Mutating a minibinder against ketopantoate hydroxymethyltransferase

A phenylalanine juts from a helix of the target, ketopantoate hydroxymethyltransferase from Bacillales, marking one side of a site that continues across strands and a loop. The binder is a 91-residue minibinder.

Target sequence, possibly a single domain: MITSHYLNEMATFTRGKVQKVVLNGSYEITGFQIKEVSEEELIMQYMVPNGSVAEITLLELKDSADQVISTNVVNVPITADSLLLHTIKLLEG

Starting binder: SAFRRLFRLFRPRLRSLRETVRFRIRERIETRQGGAELEIETGLAEASYDPRDDRLRITIEPQQIFRFSGEDERLRRALRRNVRRFRRLLQ

Predicted complex (target, then binder):
């Protein structure tokens, strides 16, 4: 059974890979207000400014080589400056 | 699909454990605008490493769970649109 120590290492490794958020294939966010690991969870917080996109339809996390780490198809209207709390949690199987 | 690259990078570390290892990844996005929140839990991936054949098996179960709180009608409408979009994609 994988230990919490190794889950923490995998979350920490993931933190090291995440470089940017890309919205709708084109709008990039590189400034994270929070990008931290707590126990087995990567916690990210970033701002989507009003006027950047009318709505989020695709949300990608990418590494420094522009390779996709995660992809989310969503529908989130951006009607004001929006704070996104984005978490990736590793769990025992 | 989204975590496949990271899972492949994990394999050497999993191999050193010399036992079958299973773990899951859950991704969640919460959006706050004014006094309202929309929470979308968007992905669950399960990975299993089998040291007998040195294979890392990854199952990604796309799943969206929608939770809404607050008094923002535009976010409430966004929730309803996401449900309708899922129905059309399942056709």
């Amino acid at each position: 059974m994988i230990t919490s120590h190794y889950l923490n290492e995998m979350a920490t490794f993931t933190r090291g890979k995440v470089q940017k958020v890309v919205l709708n294939g084109s709008y990039e966010i590189t400034g994270f207000q929070i990008k931290e690991v707590s126990e087995e969870e990567l916690i990210m917080q970033y701002m989507v400014p009003n006027g950047s996109v009318a709505e989020i339809t695709l949300l990608e996390l990418k590494d420094s080589a522009d390779q996709v780490i995660s992809t989310n198809v969503v529908n989130v209207p951006i009607t004001a400056d929006s704070l996104l709390l984005h978490t990736i949690k590793l769990l025992e199987g | 699909s989204a975590f496949r690259r990271l899972f492949r990078l994990f394999r050497p570390r999993l191999r050193s454990l010399r036992e079958t290892v299973r773990f899951r990844i859950r991704e969640r996005i919460e959006t706050r605008q004014g006094g309202a929140e929309l929470e979308i839990e968007t992905g669950l991936a399960e990975a299993s490493y089998d040291p007998r054949d040195d294979r890392l098996r990854i199952t990604i179960e796309p799943q969206q769970i929608f939770r809404f709180s607050g008094e923002d009608e535009r976010l409430r409408r966004a929730l309803r649109r996401n449900v309708r979009r899922f129905r059309r994609l399942l056709q």

The binder's first strand pairs with the target's backbone from Leu83 to Gly93. Its first helix lies against the target's helix, and its second meets the loop around target Asn75 and Pro77. All structures and binding effects here come from computation, not measurement. Each trial mutates the binder and is compared with the best design so far.

1. What follows from changing alanine 2 to arginine, phenylalanine 7 to leucine, leucine 9 to arginine and leucine 17 to alanine? Prediction: The variant is far less likely to bind, by the model, and has no reliable placement. Binder Ala2, Leu9 and Leu17 originally touch target Ser70, Phe13 and Tyr6 respectively, while binder Phe7 has no steady partner. Losing leucines beside aromatic rings may be costly, but no mutation is isolated.

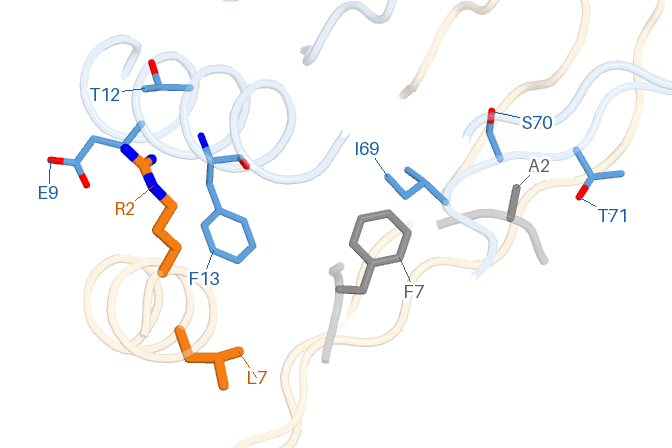
Alanine 2 to arginine and phenylalanine 7 to leucine, overlaid on the earlier pose near target Phe13 and Ser70, with old side chains gray, new ones orange and target residues blue. In every panel, a dashed line is a polar contact in that particular model; the text follows the consensus of the predictions, so the two can differ.

2. How does the binder fare with leucine 9 to valine, leucine 14 to asparagine, arginine 24 to lysine and leucine 38 to phenylalanine? Prediction: It is a much poorer predicted binder, with an uncertain pose. Binder Leu9 originally meets target Phe13, and binder Arg24, in the paired strand, bonds to target Leu91 and Glu92. The other two only graze target Ile2 and Val76. Any of the four could be responsible.

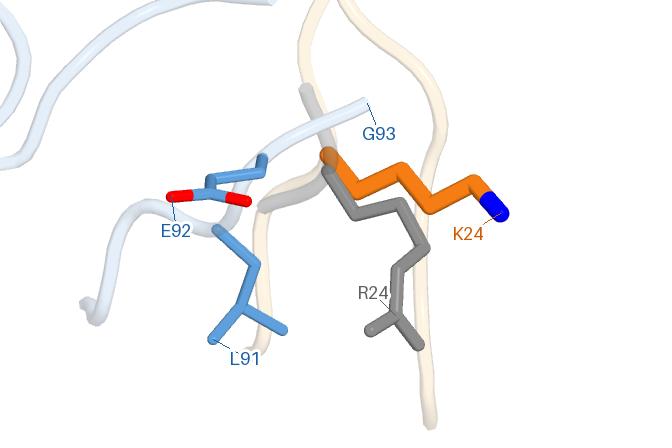
Arginine 24 to lysine beside target Leu91, Glu92 and Gly93.

3. What happens with threonine 42 to leucine and serine 48 to glutamate, both in the second strand? Prediction: The modelled interface improves, and both are kept. Binder Leu42 gives up threonine's hydrogen bond to target Asn72 but still rests against it, suggesting that nonpolar contact suffices here. Binder position 48 has no steady contact before or after, though an indirect contribution remains possible.

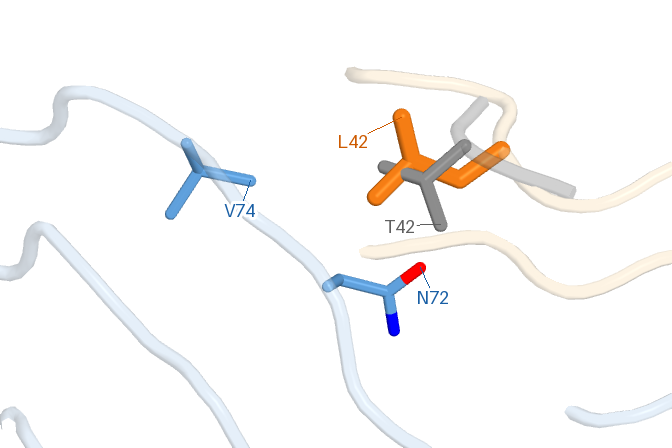
Threonine 42 to leucine beside target Asn72 and Val74.

4. What is the effect of arginine 5 to glutamine with asparagine 82 to isoleucine? Prediction: Binding becomes far less likely, by the model, which cannot place the variant convincingly. Binder Arg5 lies against target Val68, and binder Asn82, in the second helix, hydrogen-bonds to the backbone of target Asn75. An isoleucine side chain cannot make that bond, which may be part of the cost.

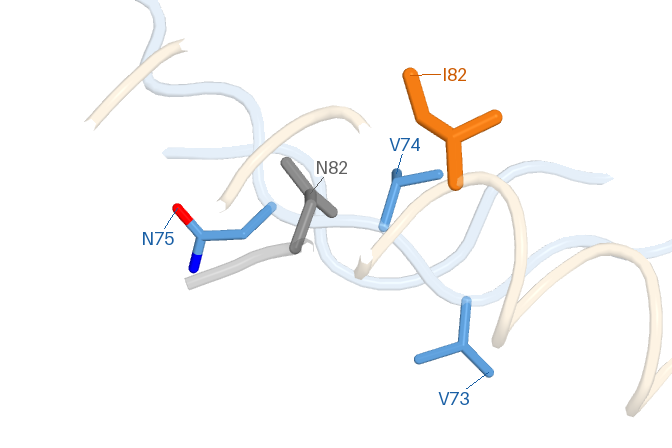
Asparagine 82 to isoleucine, overlaid on the earlier pose near target Val73, Val74 and Asn75.

5. What does phenylalanine 23 to leucine do on its own? Prediction: The modelled interface deteriorates sharply, leaving no trustworthy pose. From the first strand, binder Phe23 reaches both Met10 in the target's helix and Leu90 in its strand. Leucine is also hydrophobic, so the ring's size and flat shape are probably what this space needs.

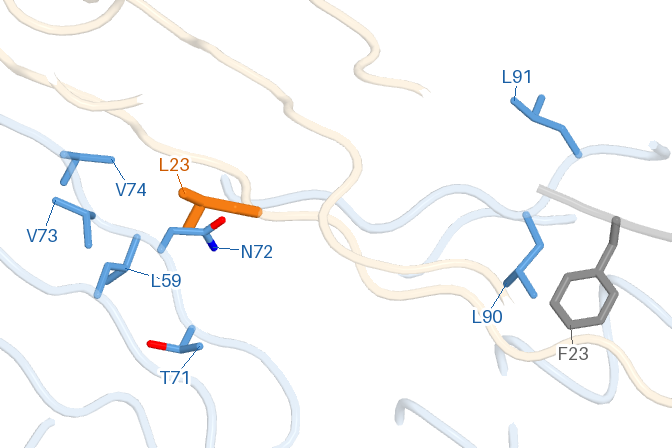
Phenylalanine 23 to leucine, overlaid on the earlier pose, with target residues including Leu90 and Leu91.

6. How do arginine 5 to tryptophan and asparagine 82 to leucine work out? Prediction: The result is a poorer predicted binder. Binder Trp5 contacts target Ile69 instead of Val68. Binder Leu82 still touches target Asn75 but loses the bond to its backbone, and binder Arg81 also stops bonding to that asparagine. As in trial 4, lost polar contact is plausible but confounded with position 5.

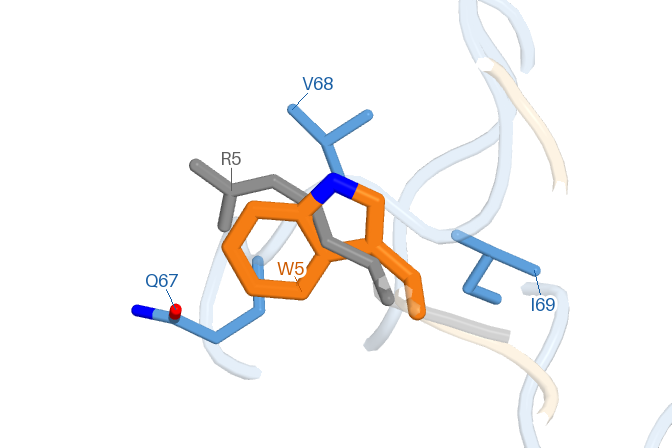
Arginine 5 to tryptophan beside target Gln67, Val68 and Ile69.

7. What comes of threonine 31 to isoleucine, glutamine 33 to arginine, asparagine 82 to glutamine and leucine 89 to alanine? Prediction: The modelled interface is about as good as before, and none is kept. Binder Ile31 still meets target Val76 and Leu84, binder Arg33 retains bonds to target Pro77 and Thr79, and binder position 89 stays out of contact. Binder Gln82 preserves the bond to target Asn75's backbone, suggesting either amide can serve.

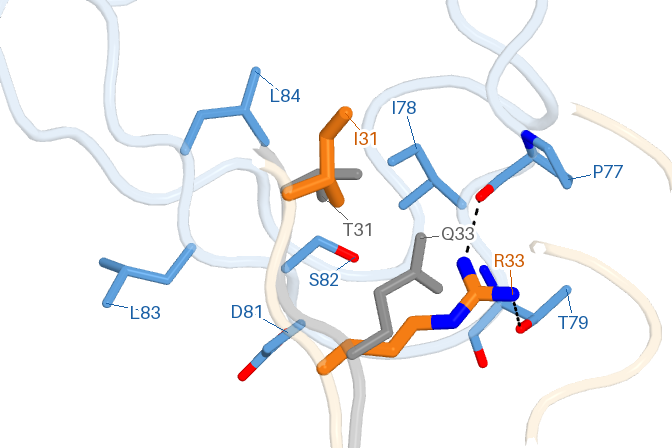
Glutamine 33 to arginine and threonine 31 to isoleucine near target Pro77, Thr79, Ser82 and Leu84.

8. Where do valine 21 to histidine and glutamate 30 to aspartate lead? Prediction: The variant is much less likely to bind, by the model, and its position is unresolved. In the first strand, binder Val21 touches target Ile2, and binder Glu30 pairs with the backbone of target Leu85. Histidine puts polarity at a hydrophobic contact and aspartate is a poor strand former, so either could hurt.

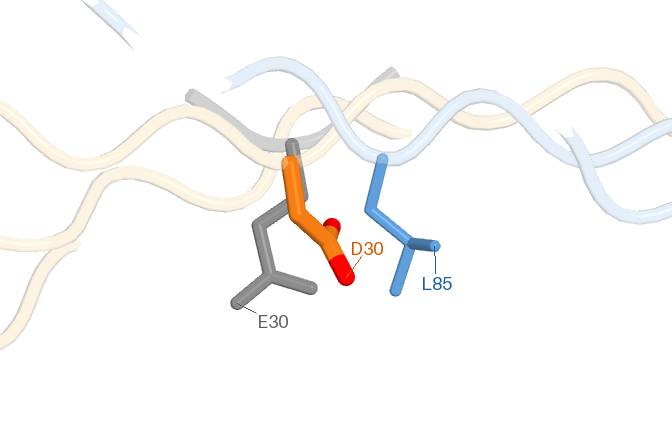
Glutamate 30 to aspartate beside target Leu85.

9. What results from alanine 78 to glutamate, in the second helix? Prediction: The modelled interface deteriorates. Both side chains touch target Pro77, but its nonpolar ring offers a carboxylate no partner. Nearby, binder Arg81 loses its hydrogen bond to target Asn75 while binder Asn82 gains one. A small, uncharged residue seems to sit better here.

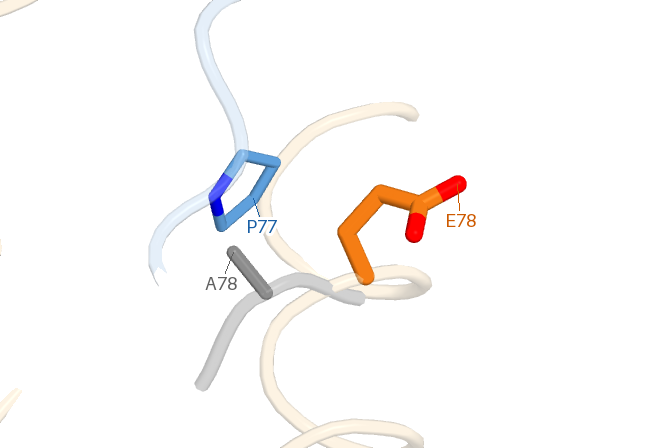
Alanine 78 to glutamate beside target Pro77, with the old binder overlaid on the new pose.

10. How does leucine 9 to valine perform alone? Prediction: It makes a poorer predicted binder. Binder position 9 touches target Phe13 either way, so the contacts do not explain the drop. Valine branches close to the backbone and may be less comfortable in this helix.

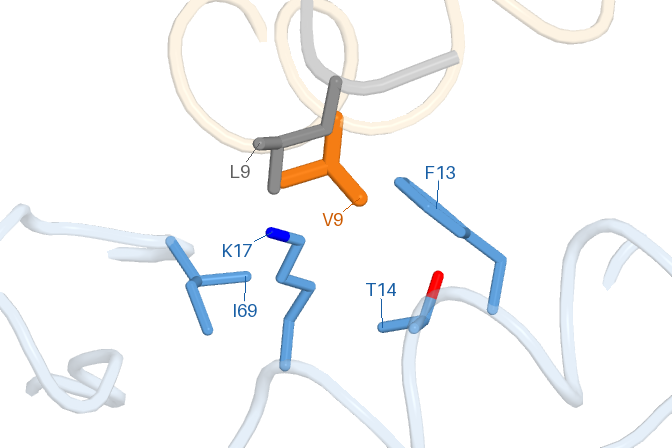
Leucine 9 to valine near target Phe13, Thr14, Lys17 and Ile69.

11. What follows from arginine 13 to proline? Prediction: By the model, the variant is far less likely to bind, and no dependable pose emerges. Binder Arg13 touches target Phe13, and its backbone hydrogen-bonds to target Tyr6. Proline lacks a backbone amide hydrogen and, directly after binder Pro12, probably distorts the first helix.

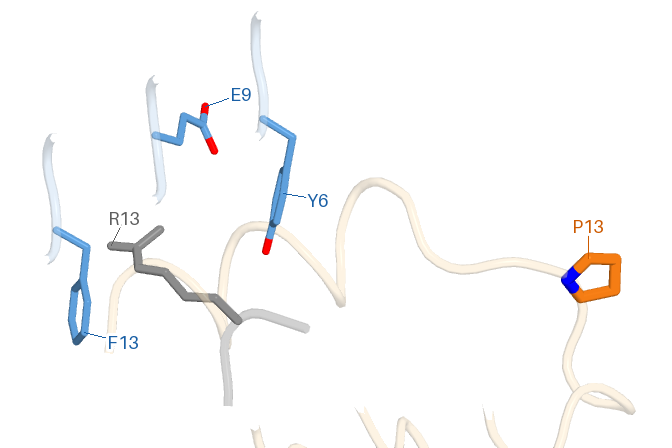
Arginine 13 to proline, overlaid on the earlier pose near target Tyr6, Glu9 and Phe13.

12. What happens with alanine 2 to serine and threonine 31 to valine? Prediction: A better predicted binder results, and both are carried forward. Binder Val31 keeps threonine's contacts with target Val76 and Leu84 while replacing a hydroxyl with a methyl, which should suit those nonpolar neighbours. Binder Ser2 only brushes target Ser70 and Thr71, where alanine sat closer, but binder Ser1 gains a backbone bond to Thr71. Either mutation could be helping.

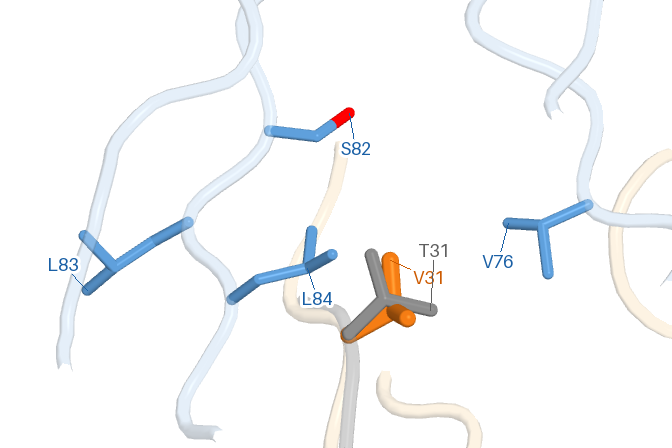
Threonine 31 to valine near target Val76, Ser82, Leu83 and Leu84.

13. What is the effect of arginine 13 to alanine? Prediction: The modelled interface deteriorates. In the best design so far, binder Arg13 forms a salt bridge with target Glu9, whereas alanine merely grazes target Tyr6. It is probably too short to offer the target's helix anything in exchange.

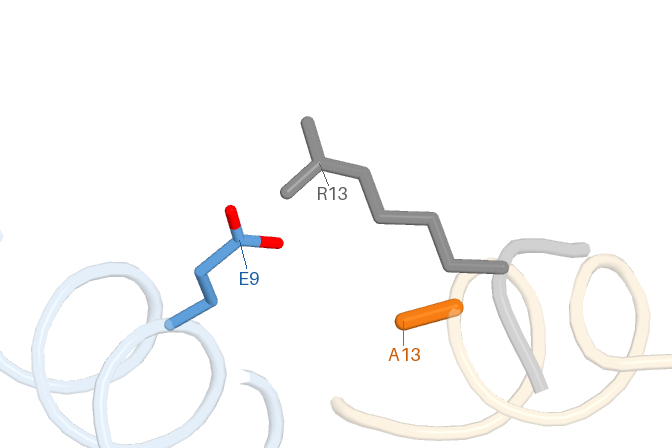
Arginine 13 to alanine beside target Glu9.

14. How does the binder fare with leucine 42 to histidine and arginine 85 to lysine? Prediction: It is a far poorer predicted binder. Binder His42 adds a hydrogen bond to target Asn72, while binder Lys85 loses arginine's light contact with target Val73 and Val74. The mutations are not separated, but together with trial 3 this suggests that a bond from position 42 earns little.

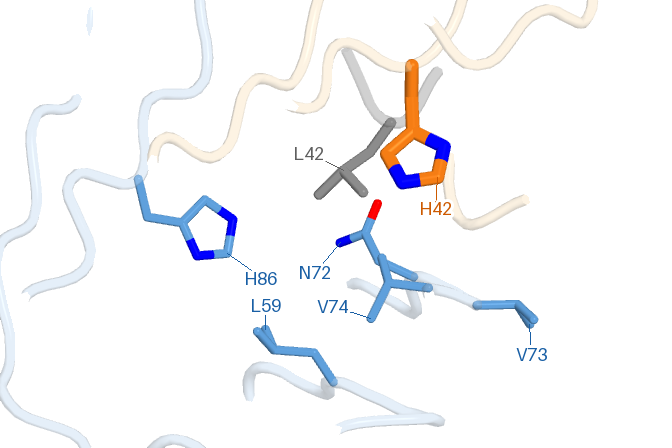
Leucine 42 to histidine near target Leu59, Asn72, Val74 and His86.

15. What comes of leucine 9 to alanine, arginine 13 to isoleucine, phenylalanine 23 to tyrosine and glutamine 33 to arginine? Prediction: The variant is more likely to bind, by the model, and all four stay. Binder Ala9 still touches target Phe13. Binder Ile13 trades the salt bridge for packing against target Glu9, Met10 and Phe13. Binder Tyr23 keeps a ring against target Met10 and also reaches Ile2 and Leu90. Binder Arg33 touches less of the loop than glutamine but retains bonds to target Pro77, Thr79 and Ser82. Fuller coverage of the target's helix may explain the shared gain.

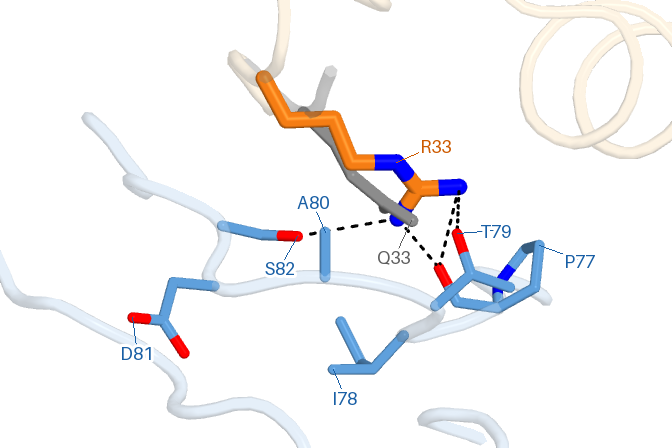
Glutamine 33 to arginine near target Pro77, Thr79 and Ser82.

16. Where do arginine 5 to methionine, arginine 26 to methionine, glutamate 27 to arginine and isoleucine 40 to valine lead? Prediction: The modelled interface deteriorates greatly. Binder Met26 removes a like-charge pairing with target Lys89, but binder Met5 loses a hydrogen bond to target Gln67, and binder Val40 loses a faint contact with target Val76. Binder Arg27 still bonds to target Ser70 and Asn72 but loses His86 and Ile88. Reversing that charge is a plausible, unproven cause.

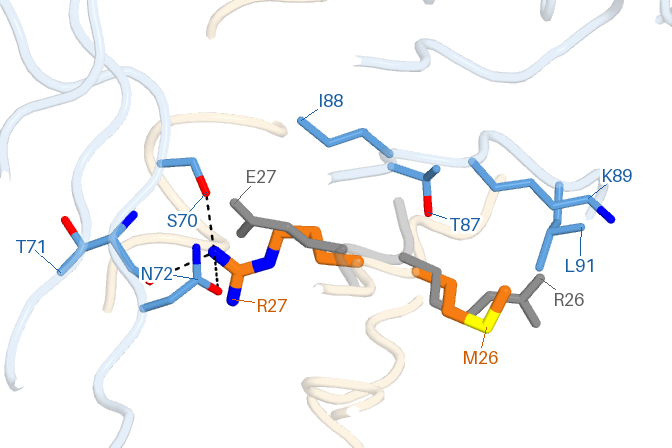
Glutamate 27 to arginine and arginine 26 to methionine near target Ser70, Asn72, Ile88 and Lys89.

17. What results from alanine 9 to phenylalanine with isoleucine 29 to tyrosine? Prediction: Binding is much less likely, by the model. Binder Phe9 reaches beyond target Phe13 to Lys17 and Ile69, while binder Tyr29 keeps isoleucine's partners, target Leu59 and His86. Binder Phe3 and Arg5 lose their contacts with target Ser70 and Gln67, so the added bulk may be displacing the start of the binder.

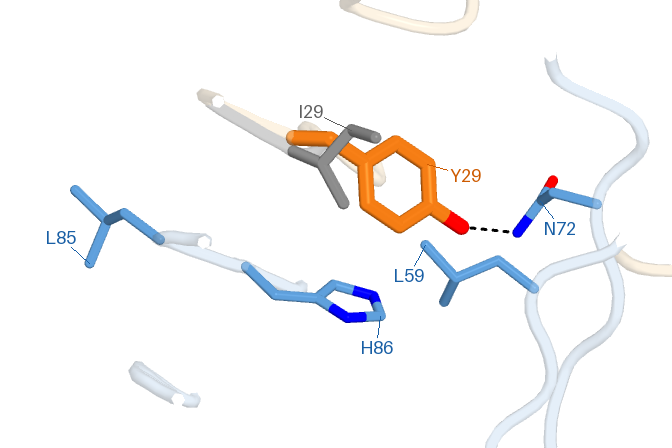
Isoleucine 29 to tyrosine near target Leu59, Asn72 and His86.

18. What does arginine 85 to isoleucine do in the second helix? Prediction: The modelled interface improves, and the mutation is kept. Binder Arg85 touches target Val73 and bonds to its backbone, whereas isoleucine lies across target Val73, Val74 and Asn75. A compact hydrophobic side chain probably suits the valines better. Binder Arg81 also trades a salt bridge with target Glu55 for a hydrogen bond to Asn75.

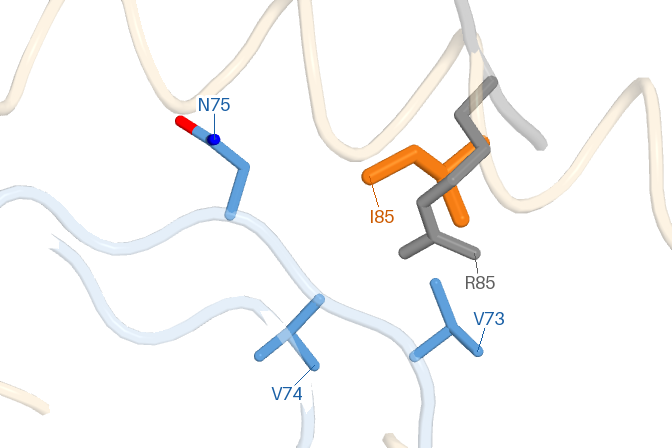
Arginine 85 to isoleucine beside target Val73, Val74 and Asn75.

19. How does arginine 81 to glutamate work out? Prediction: The variant is about as likely to bind, by the model, and is not adopted. Binder Glu81 still touches target Asn75 but loses the hydrogen bond, suggesting that neither this bond nor the positive charge is essential.

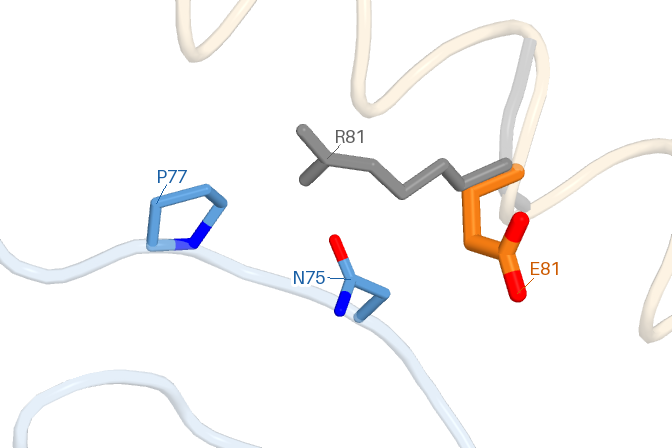
Arginine 81 to glutamate near target Asn75 and Pro77.

The best design overall comes from trial 18 and also carries the mutations of trials 3, 12 and 15. It is a far better predicted binder than the start, with a confidently modelled interface.

Final binder: SSFRRLFRAFRPILRSLRETVRYRIRERIEVRRGGAELEIELGLAEAEYDPRDDRLRITIEPQQIFRFSGEDERLRRALRRNVRIFRRLLQ

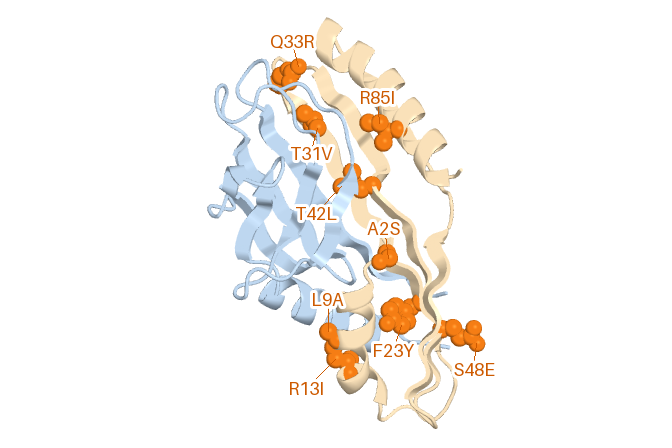
The final complex, with the target pale blue, the binder pale orange and side chains that differ from the start as orange spheres.

Against this target, the predictions favor a binder strand, spanning positions 22 to 32, paired with the target's exposed backbone and flanked by fitted hydrophobic contacts. Single mutations give the clearest guidance: an aromatic ring at binder position 23 against target Met10 and Leu90, isoleucine at 85 over target Val73 and Val74, alanine rather than glutamate at 78 against target Pro77, and a substantial side chain at 13 facing the target's helix.

With less certainty, since they are tested in combinations, the predictions favor binder Ala9 against target Phe13, binder Val31 against target Val76 and Leu84, and binder Leu42 against target Asn72. They also favor keeping certain polar contacts: binder Glu27 with target Ser70, Asn72 and His86, and an amide at binder position 82 with the backbone of target Asn75. By the model, a binder should avoid valine at 9, proline or alanine at 13, leucine at 23, and probably added rings at 9 and 29 together.